Designing a minibinder against an invasion associated locus B family protein

The target is an invasion associated locus B family protein from Alphaproteobacteria.

Target sequence: MSFAPTLRRAVPLALALALASGPTAAFYPAAAQGTVKANHGDWQLRCDTPPGAQSEQCALVQNVTAEDRPNVGLTAIVLKTADNKSRLMRVLAPLGVLLPAGLGLRIDNADVGRAGFVRCLPNGCVAEVVMDDELLGKLSKGKQATFIIFQTPEEGIGIPVSLNGFEPGFAALK

Starting binder sequence: SRRRLERYRQKLQEFAEYMEVDEEEFEKLFQEFLESLDDDDSDYEALLKLQKVMKKYQKSQGENFYFLLVV

Modelled complex:
Amino acid sequence: MSFAPTLRRAVPLALALALASGPTAAFYPAAAQGTVKANHGDWQLRCDTPPGAQSEQCALVQNVTAEDRPNVGLTAIVLKTADNKSRLMRVLAPLGVLLPAGLGLRIDNADVGRAGFVRCLPNGCVAEVVMDDELLGKLSKGKQATFIIFQTPEEGIGIPVSLNGFEPGFAALK
Amino acid sequence: SRRRLERYRQKLQEFAEYMEVDEEEFEKLFQEFLESLDDDDSDYEALLKLQKVMKKYQKSQGENFYFLLVV
């Protein structure tokens, strides 16, 4: 009995150049590098107006380091679109983490959840999450978020991020 | 779009690996997600609906309030 023919159409590779979807990838570092417009406790409201944008684009940013590991740093970035319909949290975590374990989150010593990493850049591994109302409520009422990275399956490293100023800072995002 | 739907399916597959969801249950969850979608949902609105399906499943398995941060 013959094998079923594996009809593989040679897809022209020329279509691989649909890279012009220039997503606002520049938005990613520009929001973190914008002008500081305000400080809300431990959070900075940073804004920039990219060429061609209708309005200023802002993010709420905190950079922290682990207390017992001074070369282990983390950047938390909170974004809203101008229409207030999208709420994202992006975390730049240190290199050298166990990728399958992801990024854990606790708020005031209560486990909240875990996120997968999107990719690693030369300056860190990125986790990006959609913030639902439940997560936003916990961040707004909480005192401390602790992000947990894993270097081994047995060892989680907690990186505390103050929530002092988060609620007014988030309210000040467009 | 077909590209967005493939991405959502991949995210649910990552969740299914963490929760040890079998293929039959996975397809049920993905179908539930598809039925919740509106034609004019933004990517953000669709991801919130996907997260809702994941949270509902976690609760049915006795998990105490873990949101799965969808990337």
């Amino acid at each position: 009995m013959s094998f079923a023919p594996t009809l593989r159409r040679a897809v022209p590779l020329a279509l691989a150049l649909a890279l012009a979807s220039g997503p606002t990838a520049a938005f990613y570092p520009a929001a973190a590098q914008g002008t500081v417009k305000a400080n809300h406790g431990d959070w900075q409201l940073r804004c920039d107006t990219p060429p061609g944008a209708q309005s200023e684009q802002c993010a709420l940013v905190q950079n922290v380091t682990a207390e017992d590991r001074p070369n282990v740093g983390l950047t938390a970035i909170v974004l809203k679109t101008a229409d207030n319909k999208s709420r994202l949290m992006r975390v730049l975590a240190p290199l050298g983490v166990l990728l399958p374990a992801g990024l854990g989150l606790r708020i005031d010593n209560a486990d909240v959840g875990r996120a997968g990493f999107v990719r690693c850049l030369p300056n860190g591994c990125v986790a990006e999450v959609v913030m639902d109302d439940e997560l936003l409520g916990k961040l707004s009422k909480g005192k401390q978020a602790t992000f947990i990275i894993f270097q081994t399956p047995e060892e989680g490293i907690g990186i505390p991020v103050s929530l002092n100023g988060f609620e007014p800072g988030f309210a000040a995002l467009k | 779009s077909r590209r967005r739907l493939e991405r959502y399916r991949q995210k649910l597959q990552e969740f299914a690996e963490y929760m040890e969801v079998d293929e039959e249950e996975f397809e049920k969850l993905f179908q539930e997600f598809l039925e919740s979608l509106d034609d004019d949902d933004s990517d953000y609105e669709a991801l919130l609906k996907l997260q809702k399906v994941m949270k509902k499943y976690q609760k049915s398995q006795g998990e105490n309030f873990y949101f799965l941060l969808v990337v």

Every structure here is computed, and every outcome rests on a score of the predicted interface, with nothing measured.

1. Q: What does Tyr66→Glu/Leu68→Phe do in the binder's C-terminal tail?
A: The modelled interface improves greatly, and this design becomes the current lead. The old residues only graze the target. Phe68 now lies against the target's Val112, Gly113, Arg114, Ala115, Val129 and Leu135, a largely nonpolar patch suited to an aromatic ring. The binder's backbone also hydrogen-bonds to the target's, from Glu66 to Val112 and Arg114 and from Phe68 to Arg114. The tail seems to pair with a target strand, although this puts Glu66 near the target's acidic Asp132 and Glu134. The two changes arrive together, so neither can take the credit alone.

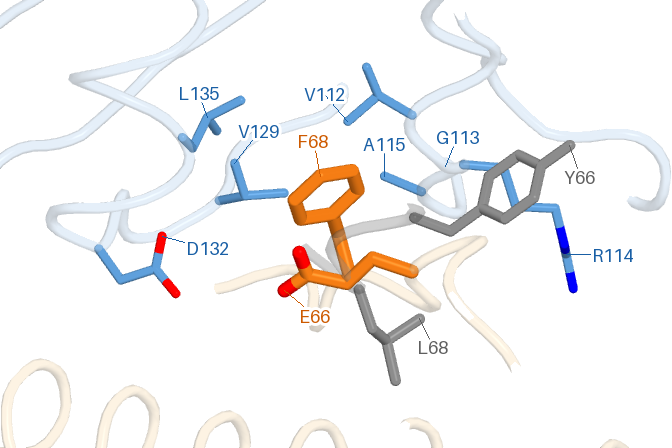
Tyr66→Glu/Leu68→Phe beside the target's Val112 to Ala115, Val129, Asp132 and Leu135, with old side chains gray, new ones orange and target residues blue. Only one of the repeated predictions is pictured each time, with dashes for its possible hydrogen bonds; the text follows the consensus of the predictions, so the two can differ.

2. Q: How does Phe68→Tyr, which adds a hydroxyl to the ring, affect the design?
A: It comes out far behind in the prediction. Tyr68 keeps the same neighbors and backbone hydrogen bond, while the binder's Lys59 loses a salt bridge to the target's Glu134. A plausible reading is that the hydroxyl sits in nonpolar surroundings with no partner to replace water.

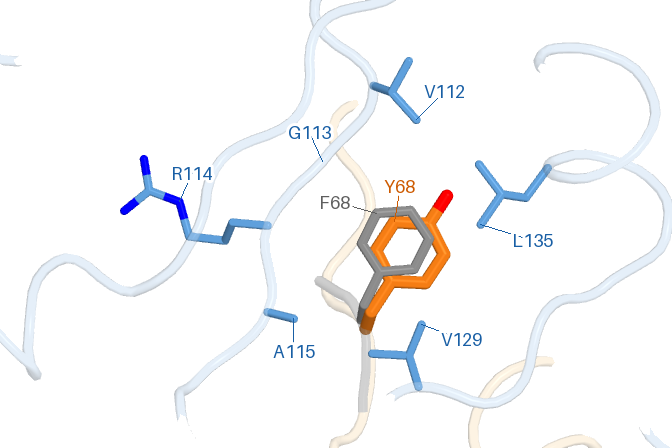
Phe68→Tyr among the target's Val112 to Ala115, Val129 and Leu135.

3. Q: What about Phe68→Tyr/Val71→Thr, which also alters the binder's last residue?
A: The modelled interface deteriorates sharply. Thr71 adds a hydrogen bond to the target's Glu128 but gives up valine's packing against Glu128 and Val129, and Tyr68 loses touch with the target's Ala115. Since Tyr68 alone causes a large drop, this round says little about threonine.

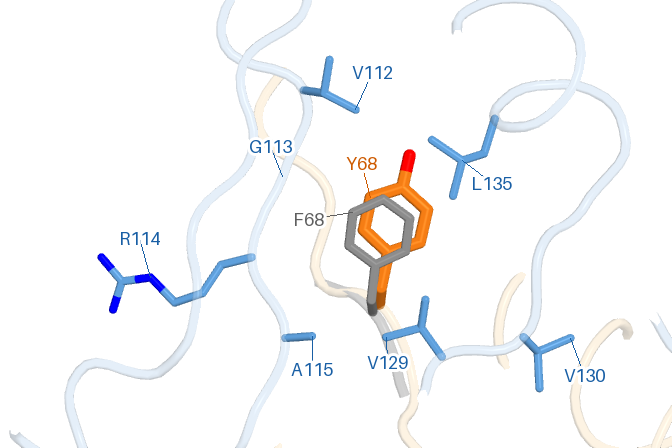
Phe68→Tyr with the target's Val112 to Ala115, Val129, Val130 and Leu135.

4. Q: How does the tail respond to Phe65→Gln/Val70→Tyr?
A: The design is far inferior by the score, and the binder can no longer be placed reliably. In the current lead, Phe65 covers the target's Asp111 to Arg114, and Val70 nestles against its Ala115, Gly116 and Val118. Losing the first ring or crowding the second site could be responsible, but there are no trustworthy new contacts to decide between them.

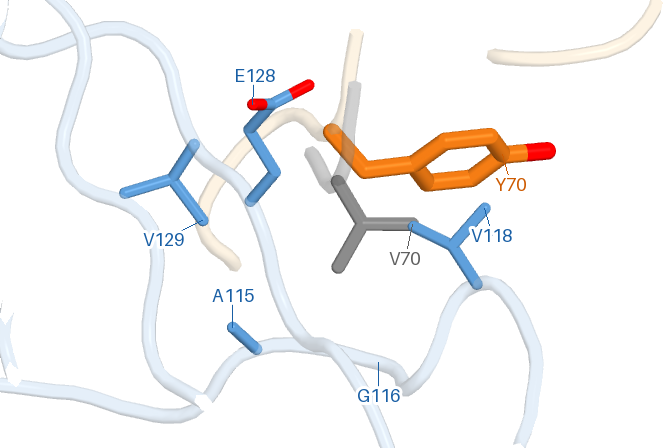
Val70→Tyr near the target's Ala115, Gly116, Val118, Glu128 and Val129.

5. Q: What follows from Val70→Tyr/Val71→Tyr at the tip of the tail?
A: The binder is predicted to bind much more weakly, and its position is uncertain. Besides replacing Val70, this removes a valine that rests on the target's Glu128 and Val129 and makes a backbone hydrogen bond to Glu128. Tyr70 is shared with round 4, which suggests that bulk is unwelcome there, though it is never tested alone.

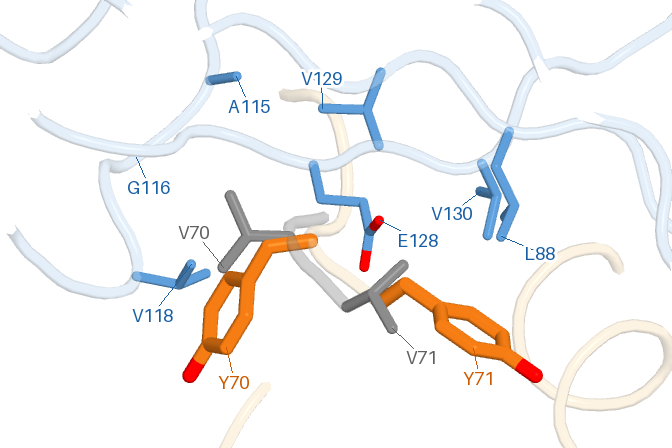
Val70→Tyr/Val71→Tyr near the target's Leu88, Ala115, Gly116, Val118 and Glu128 to Val130.

6. Q: What is the effect of Arg2→Asn/Leu48→Met, in the binder's first and third helices?
A: The prediction is essentially unchanged, and the current lead stays. Position 2 has no lasting contact with the target in either form. Met48 keeps leucine's contact with the target's Val130 but not with Asp132. The binder's Glu45 gains a salt bridge to the target's Lys85, while its Tyr44 leaves the target's Val130. These small shifts may cancel out.

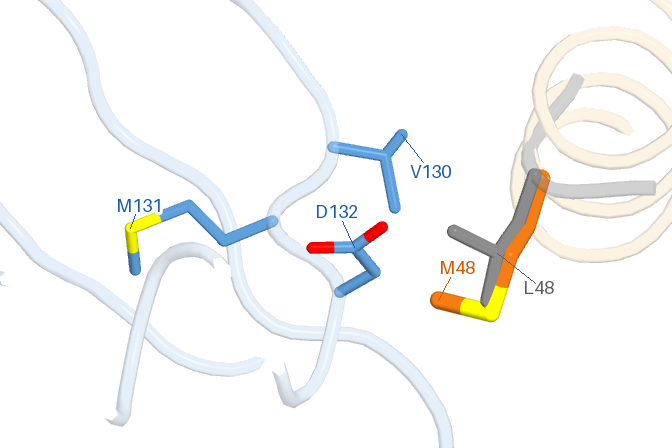
Leu48→Met beside the target's Val130, Met131 and Asp132.

7. Q: What happens with Phe65→Ile, a branched side chain in place of a ring?
A: The modelled interface improves, and Ile65 joins the current lead. Isoleucine touches the target's Asp111 and Gly113 but no longer Val112 or Arg114, so the gain does not come from wider contact. The binder's Glu45 and Glu66 are no longer close to the target's Asp83 and Glu134, respectively, which may ease repulsion. Isoleucine also favors an extended backbone, and that could suit a tail lying along a strand.

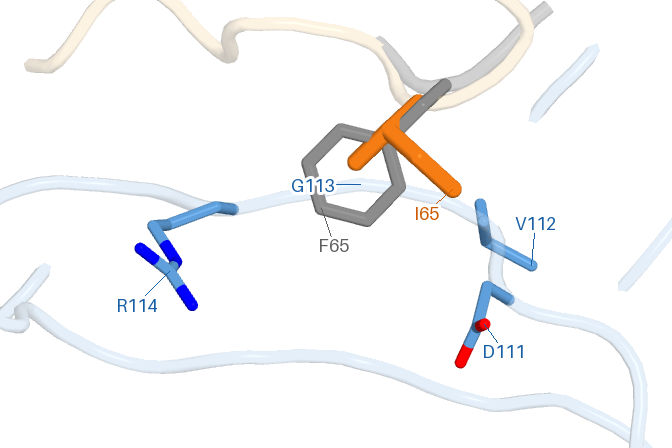
Phe65→Ile against the target's Asp111 to Arg114.

8. Q: How does the design fare with Ser42→Thr/Glu66→Tyr, which restores the starting residue at 66?
A: It comes out behind in the prediction. Ser42, in a binder loop, only brushes the target's Asp83, and threonine adds equally faint contact with Lys85 and Ser86. Tyr66 keeps the backbone hydrogen bonds to the target's Val112 and Arg114 and removes the like charge near Asp132. However, the binder's Gln51 loses its hydrogen bond to the backbone of the target's Val130.

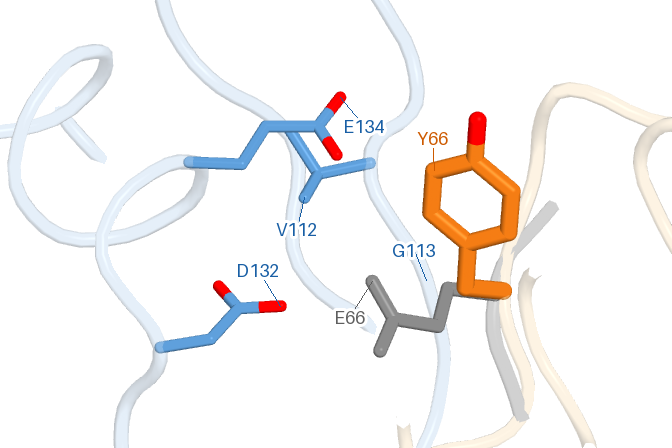
Glu66→Tyr near the target's Val112, Gly113, Asp132 and Glu134.

9. Q: And Glu66→Tyr on its own?
A: By the score, it is greatly inferior. The backbone pairing again survives, and the binder's Gln51 again lets go of the target's Val130. Glutamate is therefore preferred to tyrosine here despite its acidic neighbors, for reasons the contacts at 66 do not reveal. An apparent charge conflict is not always worth removing.

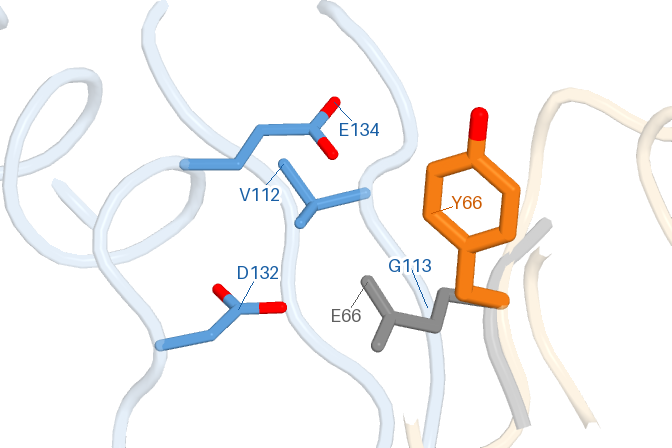
Glu66→Tyr alone, with the target's Val112, Gly113, Asp132 and Glu134.

10. Q: What does the combination Glu66→Tyr/Phe68→Tyr give?
A: The design is predicted to bind more weakly. The backbone hydrogen bonds from both positions hold, but the ring at 68 no longer lies against the target's Val112, Arg114 or Ala115, and the binder's Val70 also slips off Ala115. The drop is smaller than for Tyr66 alone, so the effects do not simply add.

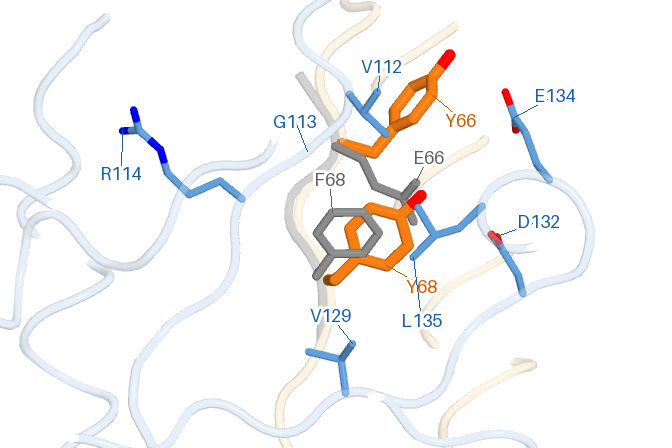
Glu66→Tyr/Phe68→Tyr, with the old binder laid onto the new pose, near the target's Val112 to Arg114, Val129, Asp132, Glu134 and Leu135.

11. Q: Where does Phe67→Tyr/Phe68→Tyr leave the design?
A: The modelled interface deteriorates. Either ring at 67 only skims the target's Arg114, while Tyr68 loses the target's Ala115. In the binder's third helix, Gln51 and Lys59 lose their bonds to the target's Val130 and Glu134. Tyr68 is the likelier cause, since every design carrying it falls behind.

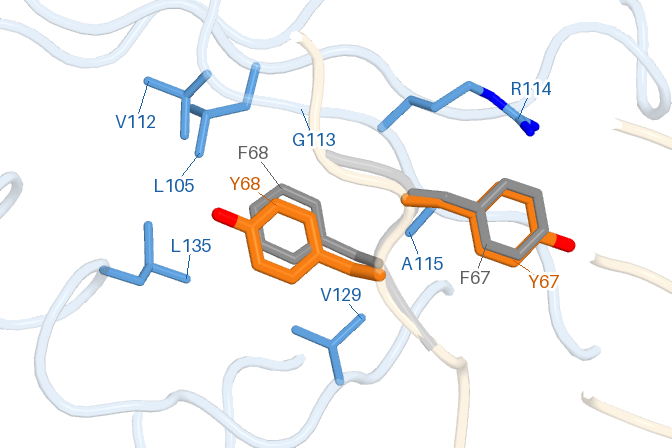
Phe67→Tyr/Phe68→Tyr with the target's Leu105, Val112 to Ala115, Val129 and Leu135.

12. Q: What comes of Glu45→Val/Val70→Ile, one change in the third helix and one in the tail?
A: The design falls far behind in the prediction, with no dependable placement on the target. Valine removes an acidic side chain that rests against the target's Lys85, and it is a poorer helix former. Isoleucine adds bulk where Val70 meets the target's Ala115, Gly116 and Val118. Either change could be responsible.

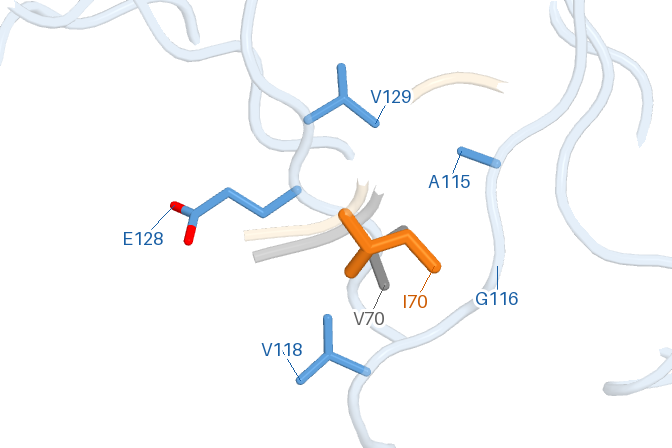
Val70→Ile near the target's Ala115, Gly116, Val118, Glu128 and Val129.

13. Q: What do the hydroxyl-bearing side chains of Ile65→Tyr/Val71→Thr do?
A: The design is superior by the score, and both changes pass into the current lead. Tyr65 spreads over the target's Asp111 to Arg114 and hydrogen-bonds to the backbone of Gly113. Thr71, shaped much like valine, keeps the backbone bond to the target's Glu128 and the packing against Glu128 and Val129, and adds another hydrogen bond to Glu128. The binder's Phe67 also settles onto the target's Arg114. Unlike Tyr68, both new residues find additional polar partners, which may explain the gain, though their shares cannot be separated.

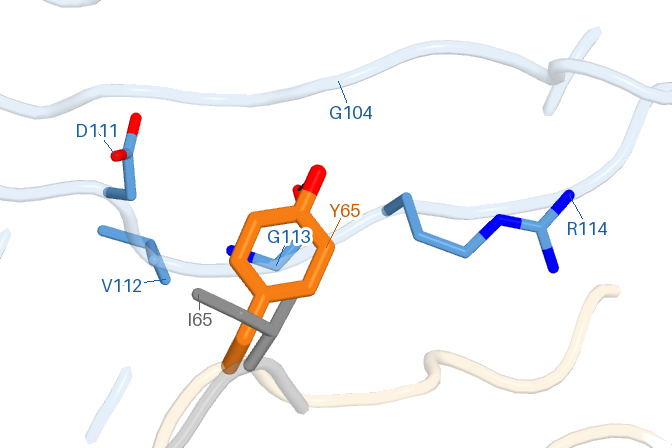
Ile65→Tyr with the target's Gly104 and Asp111 to Arg114.

14. Q: How do the long, flexible side chains of Tyr65→Lys/Thr71→Met compare?
A: The binder is predicted to bind far more weakly. Lys65 makes a salt bridge to the target's Asp111, but it sits near the positive Arg114 and gives up tyrosine's broad contact and bond to Gly113. Met71 turns to the target's Leu88 and Val130, keeping only the backbone bond to Glu128, and the binder's Tyr44 leaves the target's Thr81 and Leu88. The new salt bridge apparently cannot make up for these losses.

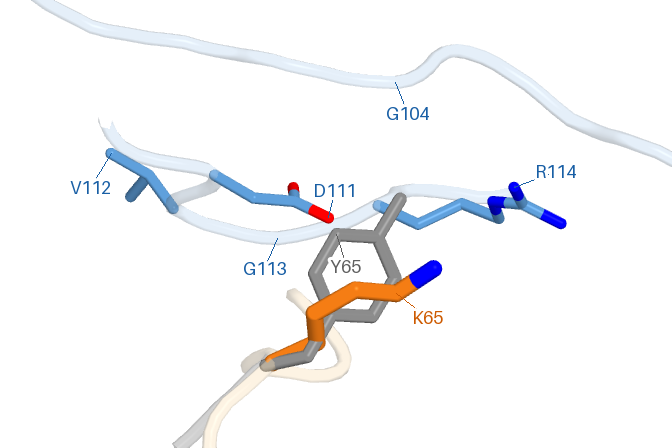
Tyr65→Lys with the target's Gly104 and Asp111 to Arg114.

15. Q: What is the result of Glu45→Tyr/Tyr65→Leu?
A: The modelled interface deteriorates greatly. Tyr45 still leans on the target's Lys85, but without a complementary charge. Leu65 reaches only the target's Asp111, losing the contacts along the strand and the bond to Gly113. The binder's Gln51 and Lys59 also lose their bonds to the target. With both changes present, neither can be singled out.

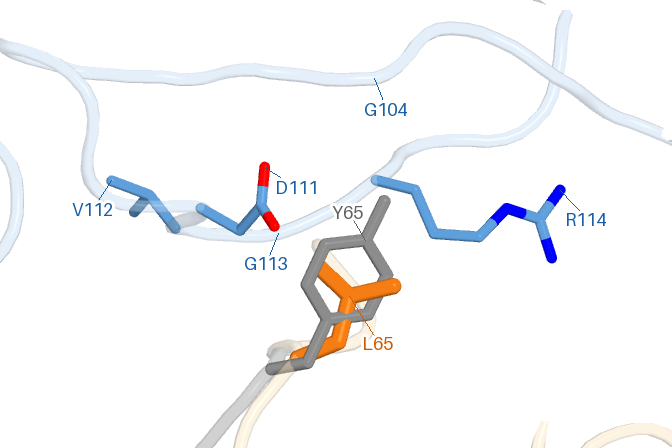
Tyr65→Leu with the target's Gly104 and Asp111 to Arg114.

16. Q: What does the charge reversal Glu45→Arg do?
A: It comes out behind in the prediction. Glu45 lies against the target's Lys85, whereas Arg45 holds no consistent contact. Repulsion between positive side chains is a reasonable explanation, and new contacts elsewhere, such as the binder's Leu47 with the target's Val130, do not offset the loss.

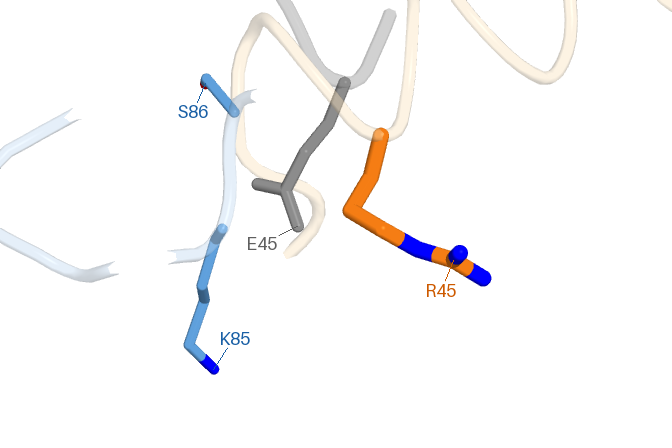
Glu45→Arg near the target's Lys85 and Ser86.

17. Q: And the opposite reversal, Lys59→Glu, farther along the same helix?
A: The design is far inferior by the score. Lys59 forms a salt bridge with the target's Glu134, while Glu59 makes no stable contact, presumably because the acidic surface repels it. The binder's Gln51, Phe67 and Val70 also lose contacts, suggesting that this charge pair helps seat both helix and tail.

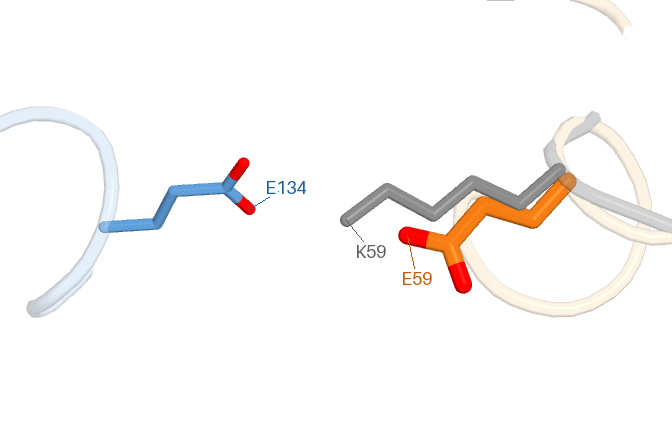
Lys59→Glu near the target's Glu134.

18. Q: How does Lys59→Asn/Phe67→Trp turn out?
A: It lands far behind in the prediction, and the binder's position becomes uncertain. Neutral asparagine cannot form the salt bridge to the target's Glu134, and tryptophan enlarges the ring that rests on its Arg114. Losing Lys59 fits round 17, but a role for Trp67 cannot be excluded.

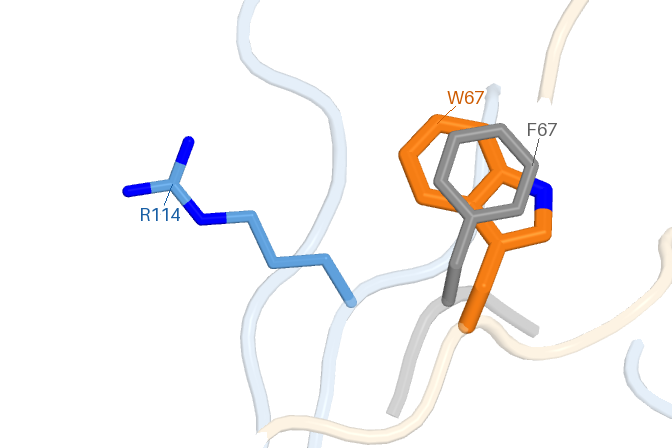
Phe67→Trp near the target's Arg114.

The best design overall comes from round 13 and carries Phe65→Tyr/Tyr66→Glu/Leu68→Phe/Val71→Thr relative to the start. It is far superior to the starting binder by the score, and its interface is predicted with confidence.

Final binder sequence: SRRRLERYRQKLQEFAEYMEVDEEEFEKLFQEFLESLDDDDSDYEALLKLQKVMKKYQKSQGENYEFFLVT

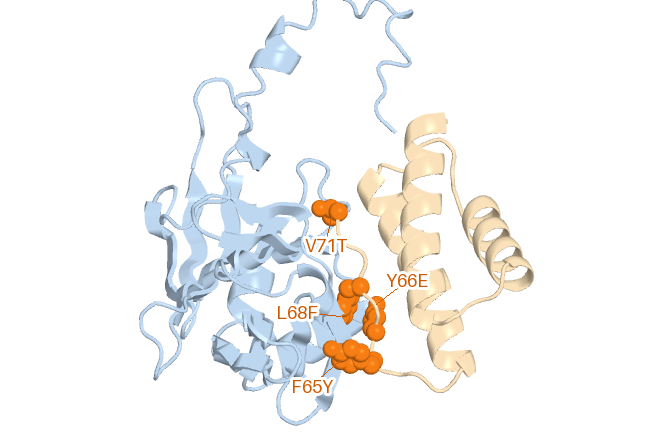
The whole final complex, with the target pale blue, the binder pale orange and the side chains that differ from the start as orange spheres.

The predictions favor a binder whose tail runs along the target's Asp111 to Ala115, held by backbone hydrogen bonds from positions 66 and 68. They favor phenylalanine at 68 for the nonpolar patch near the target's Leu135, and glutamate over tyrosine at 66. At 65, isoleucine is preferred to phenylalanine, and the best design pairs Tyr65 with Thr71, which hydrogen-bond to the target's Gly113 and Glu128. It retains Phe67 against the target's Arg114 and a compact Val70 against its Ala115, Gly116 and Val118.

The binder's third helix supplies the rest of the modelled interface. Tyr44 and Leu48 cover the target's Val130, and Gln51 hydrogen-bonds to that residue's backbone. The favored charges complement the target, with Glu45 beside its Lys85, and Lys55 and Lys59 facing the acidic patch of Asp132 and Glu134.

The clearest things to avoid, according to the predictions, are tyrosine at 66 or 68 and charge reversal at 45 or 59. Larger residues at 70 or 71, and glutamine, lysine or leucine at 65, also look unfavorable, though each appears only alongside another change.